User: The target is a tetratricopeptide repeat protein from Acidithiobacillus.

Target sequence: MSGAEHGYGPDQYRLGLAYAAGDGVAQNFSEAAHWWRKGAYNINPQAELMLGEAYAHGWGVPRDIDKAIHWWKAAVRYGPPEVASRAQLLLDSAV

Starting minibinder: SEEELKRLRQYKKVAKMIFLLAMRARDIRKAKQRGEEVDEEERRESKKAFKQHIKEIRKRFPDYPENKELLKYAYKRLKDLD

Advisor: Every structure here, and every gain, loss or neutral effect, is a computational estimate rather than a measurement.

User: Sort glutamine in place of the binder's Met17 as stronger, weaker or no change. Met17 lies in the first helix, with contacts unknown because the starting design docks unreliably.

Advisor: Stronger, by prediction, so this becomes the parent sequence. Gln17 hydrogen-bonds to the backbone of target Asn42 and Ile43. Its amide probably supplies an anchor that methionine cannot.

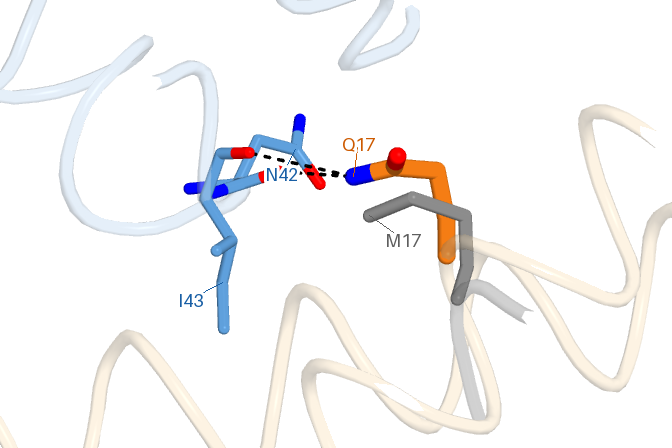
Glutamine (orange) in place of Met17 (gray), with target Asn42 and Ile43 (blue). Dashes in these pictures mark polar contacts in a single prediction; only those that persist from model to model count as bonds in the text.

User: What does restoring Met17, along with isoleucine in place of Glu42, do to affinity? Gln17 holds that backbone, while Glu42, in the second helix, touches target Tyr41 and Trp71 and hydrogen-bonds to target His70.

Advisor: It lowers predicted affinity sharply, and the docking becomes uncertain. Neither new side chain can make the former hydrogen bonds, but their effects cannot be separated.

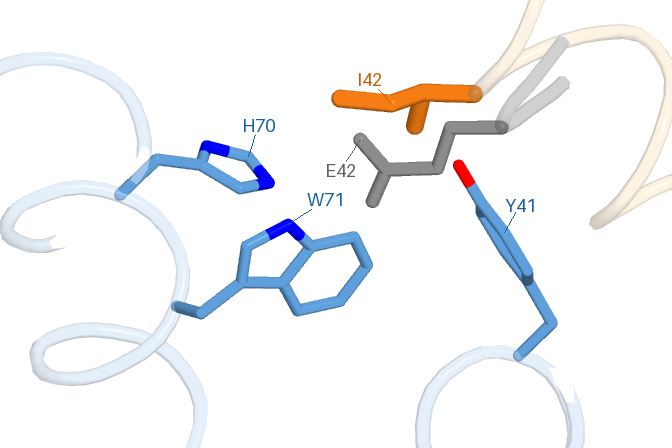
Isoleucine in place of Glu42, with target Tyr41, His70 and Trp71.

User: How would binding shift with phenylalanine in place of Leu21, a first-helix residue resting on target Ile43?

Advisor: It is predicted to strengthen, and Phe21 is kept. The ring covers target Asn42 as well as Ile43, which may outweigh a lost hydrogen bond from binder Arg24 to the backbone of target Tyr41.

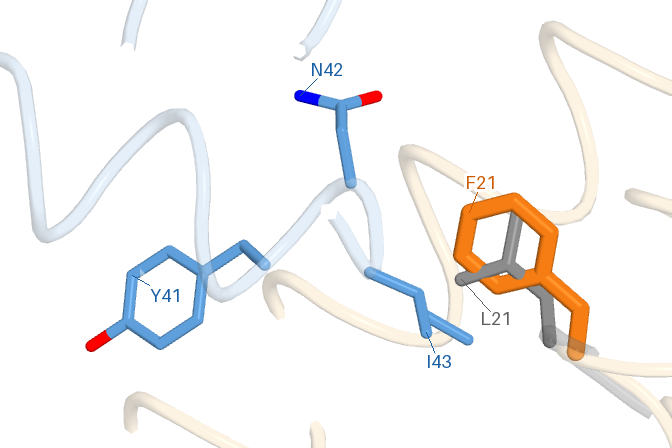
Phenylalanine in place of Leu21, with target Tyr41, Asn42 and Ile43.

User: Is a design with aspartate in place of Phe21 and leucine in place of Ala49 tighter or looser than the parent? Phe21 covers target Asn42 and Ile43; Ala49, in the second helix, grazes target Tyr41 and Asn42.

Advisor: Far looser, as modelled. Leu49 settles against both its neighbours, but Asp21 only brushes target Ile43, and nearby polar contacts rearrange. Trading a ring for a charge beside a hydrophobic residue could be costly, though neither substitution is isolated.

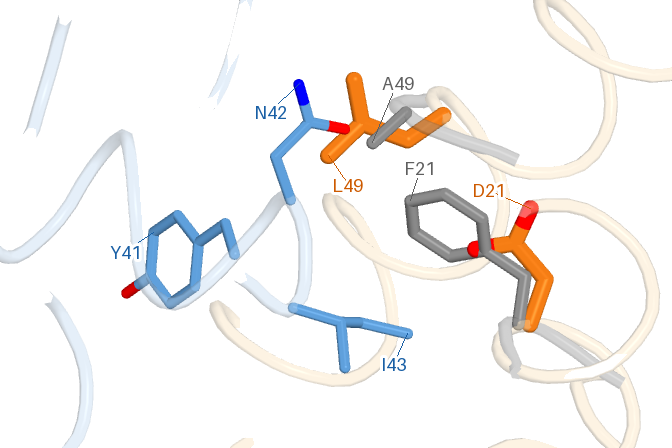
Aspartate in place of Phe21 and leucine in place of Ala49, with target Tyr41, Asn42 and Ile43.

User: Would aspartate in place of Glu45, which lies against target Tyr41 from the second helix, mature affinity?

Advisor: No, predicted affinity erodes badly, and no dependable binding arrangement emerges. The charge is unchanged, so the shorter reach or aspartate's poorer fit in helices may be responsible.

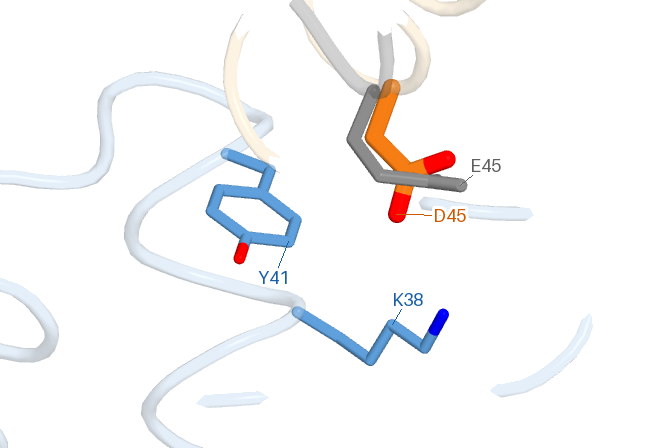
Aspartate in place of Glu45, with target Lys38 and Tyr41.

User: Stronger, weaker or no change for lysine in place of Arg24? This first-helix arginine touches target Ile43 and Tyr78, hydrogen-bonds to the target's Ala40 backbone and forms a salt bridge with target Glu48.

Advisor: Stronger in the prediction, and Lys24 joins the parent sequence. It retains only the Ile43 and Tyr78 contacts, while binder Ala49 settles against target Asn42. Since polar bonds are lost, the contacts do not readily explain the gain.

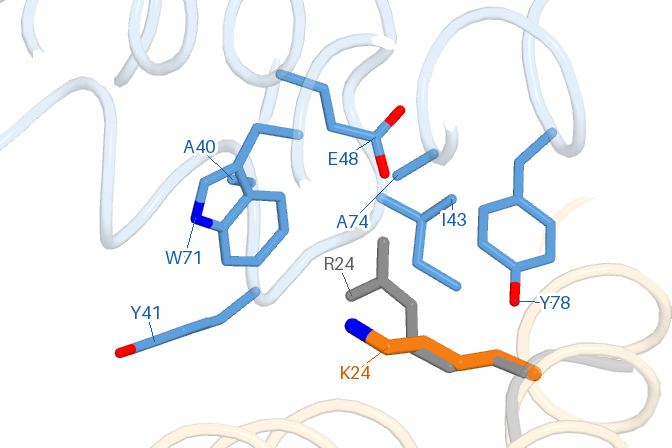
Lysine in place of Arg24, with target residues including Ile43, Glu48 and Tyr78.

User: What does glutamine in place of Lys24, which spans target Ile43 and Tyr78, do to affinity?

Advisor: It lowers computed affinity greatly. Gln24 touches the same pair, but binder Glu41 loses target Tyr41, and binder Ala49 loses target Asn42. A shorter side chain may seat the helices differently.

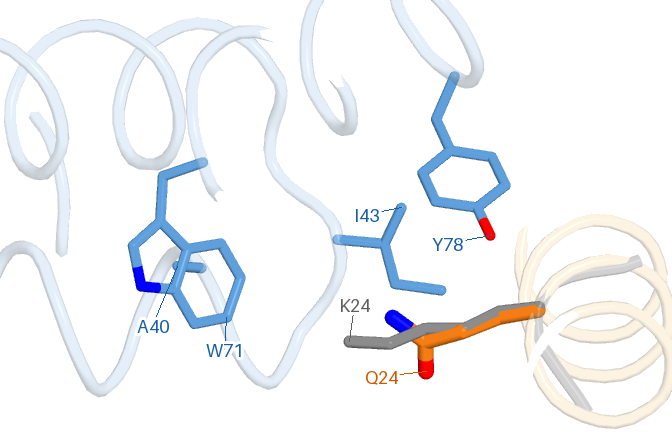
Glutamine in place of Lys24, with target Ala40, Ile43, Trp71 and Tyr78.

User: How would binding shift with glycine in place of Phe19 and arginine in place of Gln52? They sit in the first and second helices respectively, neither consistently touching the target.

Advisor: It is expected to strengthen, and both carry forward. Gly19 makes no lasting contact either, while the long Arg52 hydrogen-bonds to target Asn42. That bond is a plausible contributor, but neither substitution is tested alone.

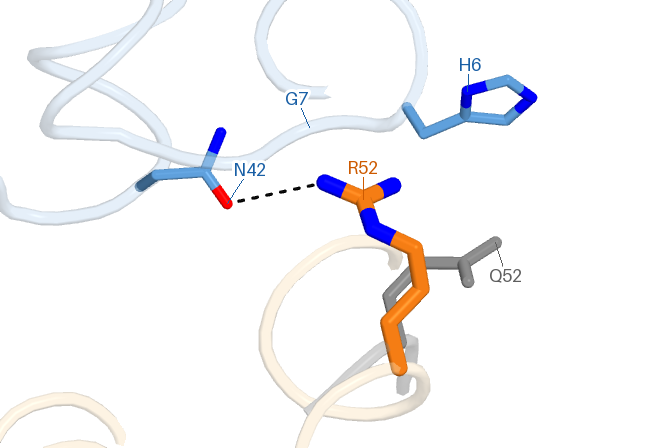
Arginine in place of Gln52, with target His6, Gly7 and Asn42.

User: Tighter or looser with alanine in place of Glu42, which contacts target Tyr41 and Trp71 and hydrogen-bonds to target His70?

Advisor: Much looser, by prediction. Ala42 reaches only Tyr41, suggesting that glutamate's length and polar tip are needed to engage the other two.

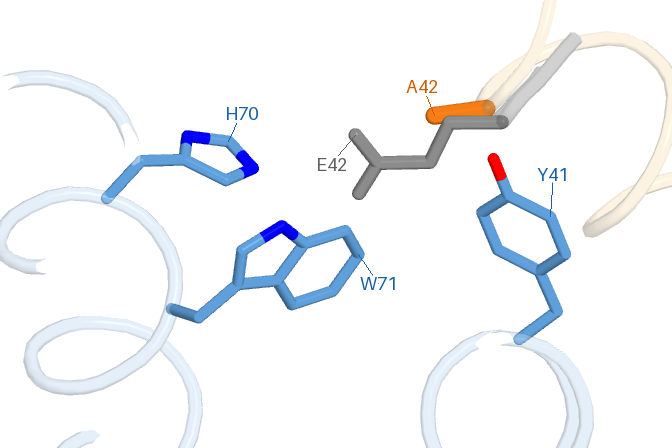
Alanine in place of Glu42, with target Tyr41, His70 and Trp71.

User: Would lysine in place of Ala49, now nestled against target Asn42, mature affinity?

Advisor: No, modelled affinity erodes. Lys49 touches target Tyr41 as well as Asn42, but binder Arg52 loses its hydrogen bond. A long, positive neighbour may crowd or repel the arginine.

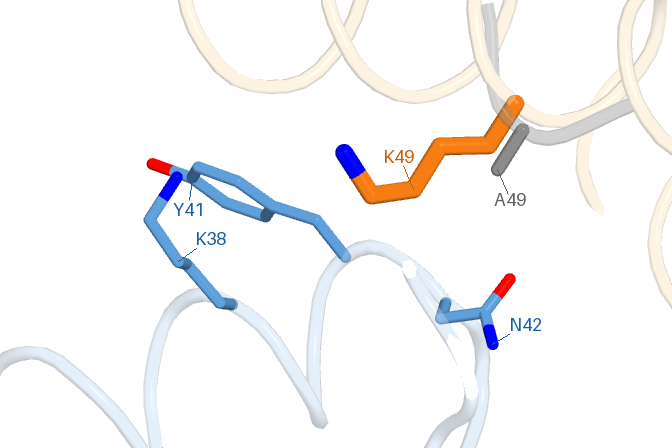
Lysine in place of Ala49, with target Lys38, Tyr41 and Asn42.

User: Which bin fits phenylalanine in place of Leu20, a first-helix residue touching target Ile43 and Tyr78: stronger, weaker or no change?

Advisor: Weaker, by a large predicted margin. Phe20 keeps both contacts, but binder Lys24 and Asp27 lose their hold on target Tyr78. The ring probably takes up room they need.

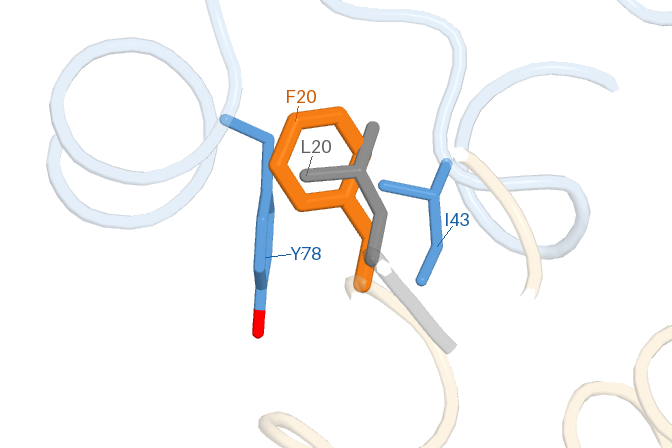
Phenylalanine in place of Leu20, with target Ile43 and Tyr78.

User: What does tyrosine in place of Lys24, again beside target Ile43 and Tyr78, do to affinity?

Advisor: Predicted affinity holds about steady, and the parent keeps lysine. Tyr24 meets both residues, so positive charge seems dispensable here. Binder Ser46 gains a hydrogen bond to the backbone of target Tyr41, while binder Arg52 loses its bond to target Asn42.

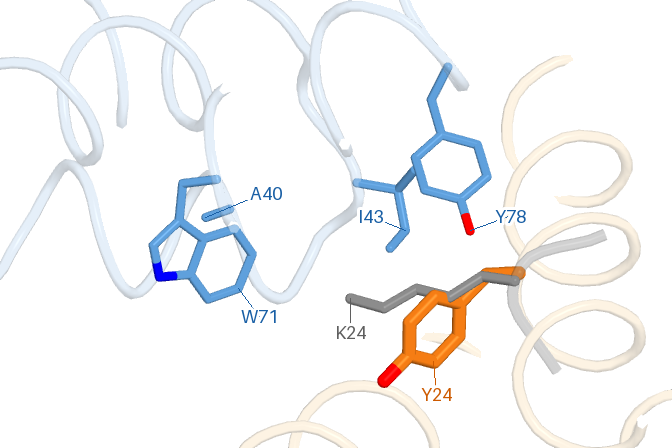
Tyrosine in place of Lys24, with target Ala40, Ile43, Trp71 and Tyr78.

User: How would binding shift with isoleucine in place of Phe21, the ring over target Asn42 and Ile43?

Advisor: It is predicted to weaken considerably. Ile21 touches only Ile43, like the earlier leucine, so the ring's breadth seems to matter beyond hydrophobicity alone.

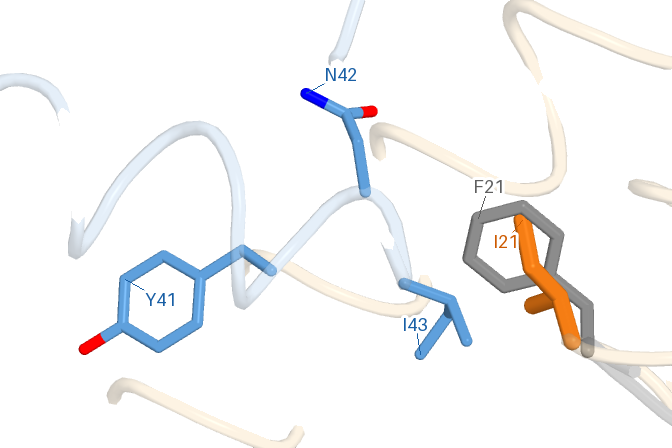
Isoleucine in place of Phe21, with target Tyr41, Asn42 and Ile43.

User: Tighter or looser with leucine in place of Lys24, whose chain lies along target Ile43 and Tyr78?

Advisor: Far looser in the prediction, with no trustworthy placement on the target. Leucine, like glutamine, may lack the reach of lysine or tyrosine.

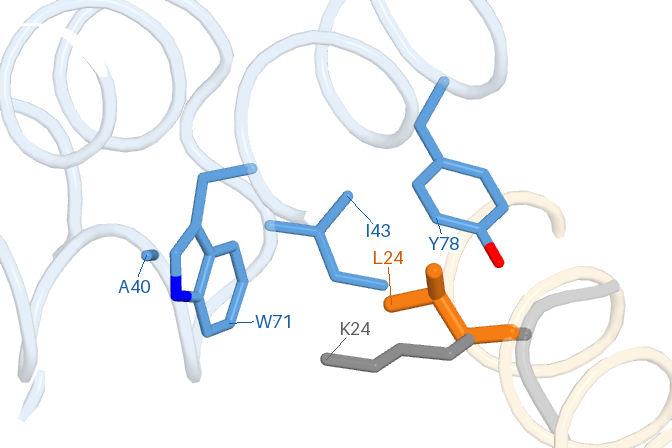
Leucine in place of Lys24, overlaid on the parent's pose, with target Ala40, Ile43, Trp71 and Tyr78.

User: Would tryptophan in place of Glu41 plus leucine in place of Glu45 mature affinity? Both second-helix glutamates lean on target Tyr41.

Advisor: No, computed affinity erodes severely. Leu45 still touches that tyrosine, but Trp41 finds no consistent partner. Removing two negative charges near target Arg37 and Lys38 might hurt, though neither substitution can be singled out.

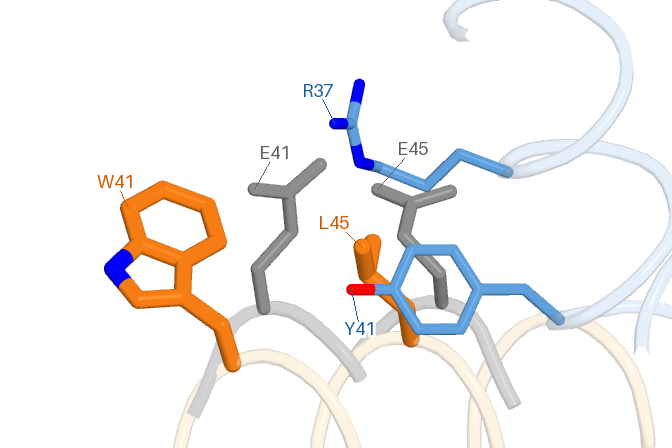
Tryptophan in place of Glu41 and leucine in place of Glu45, with target Arg37 and Tyr41.

User: Stronger, weaker or no change for glycine in place of Lys24, which bridges target Ile43 and Tyr78?

Advisor: Much weaker, as predicted, and the binder's position becomes uncertain. Glycine offers those residues no side chain and may also loosen the helix.

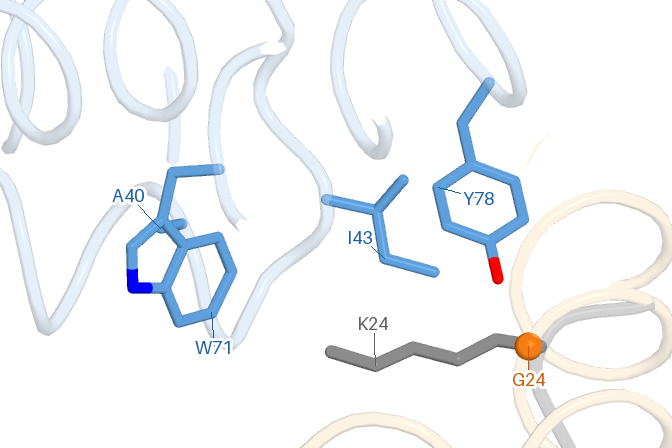
Glycine in place of Lys24, overlaid on the parent's pose, with target Ala40, Ile43, Trp71 and Tyr78.

User: Which design is best overall, and what does this target want?

Advisor: The parent sequence carrying Gln17, Gly19, Phe21, Lys24 and Arg52 is predicted to bind far better than the start, with a confidently modelled interface.

Its sequence: SEEELKRLRQYKKVAKQIGLFAMKARDIRKAKQRGEEVDEEERRESKKAFKRHIKEIRKRFPDYPENKELLKYAYKRLKDLD

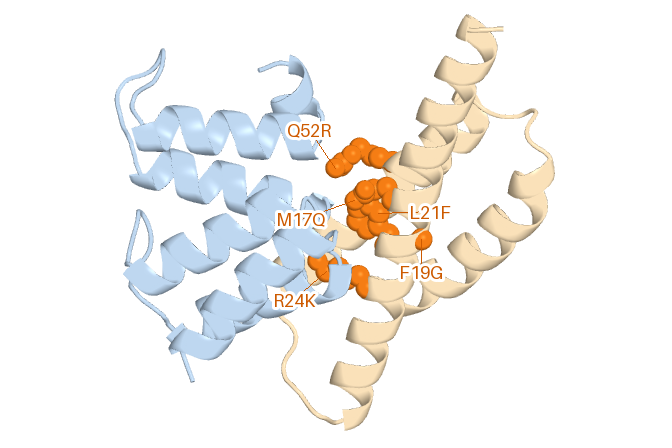
The whole final complex, with the target pale blue, the binder pale orange and the changed side chains as orange spheres.

On the binder's first helix, the predictions favor glutamine at 17 to bond with the backbone of target Asn42 and Ile43, and phenylalanine at 21 to cover those residues. Against target Ile43 and Tyr78, they favor leucine at 20 and a far-reaching lysine or tyrosine at 24, where arginine does less well. Binder Met23 and Asp27, never varied, engage target Arg77 and Tyr78, the aspartate through a salt bridge and a hydrogen bond.

On the second helix, they favor keeping glutamates at 41, 42 and 45 around target Tyr41, with Glu42 also reaching target His70 and Trp71. Beside target Asn42, they favor a small alanine at 49 and, tentatively, arginine at 52. They disfavor shortening the side chains at 24, 42 or 45, removing the ring at 21, and adding bulk at 20 or 49.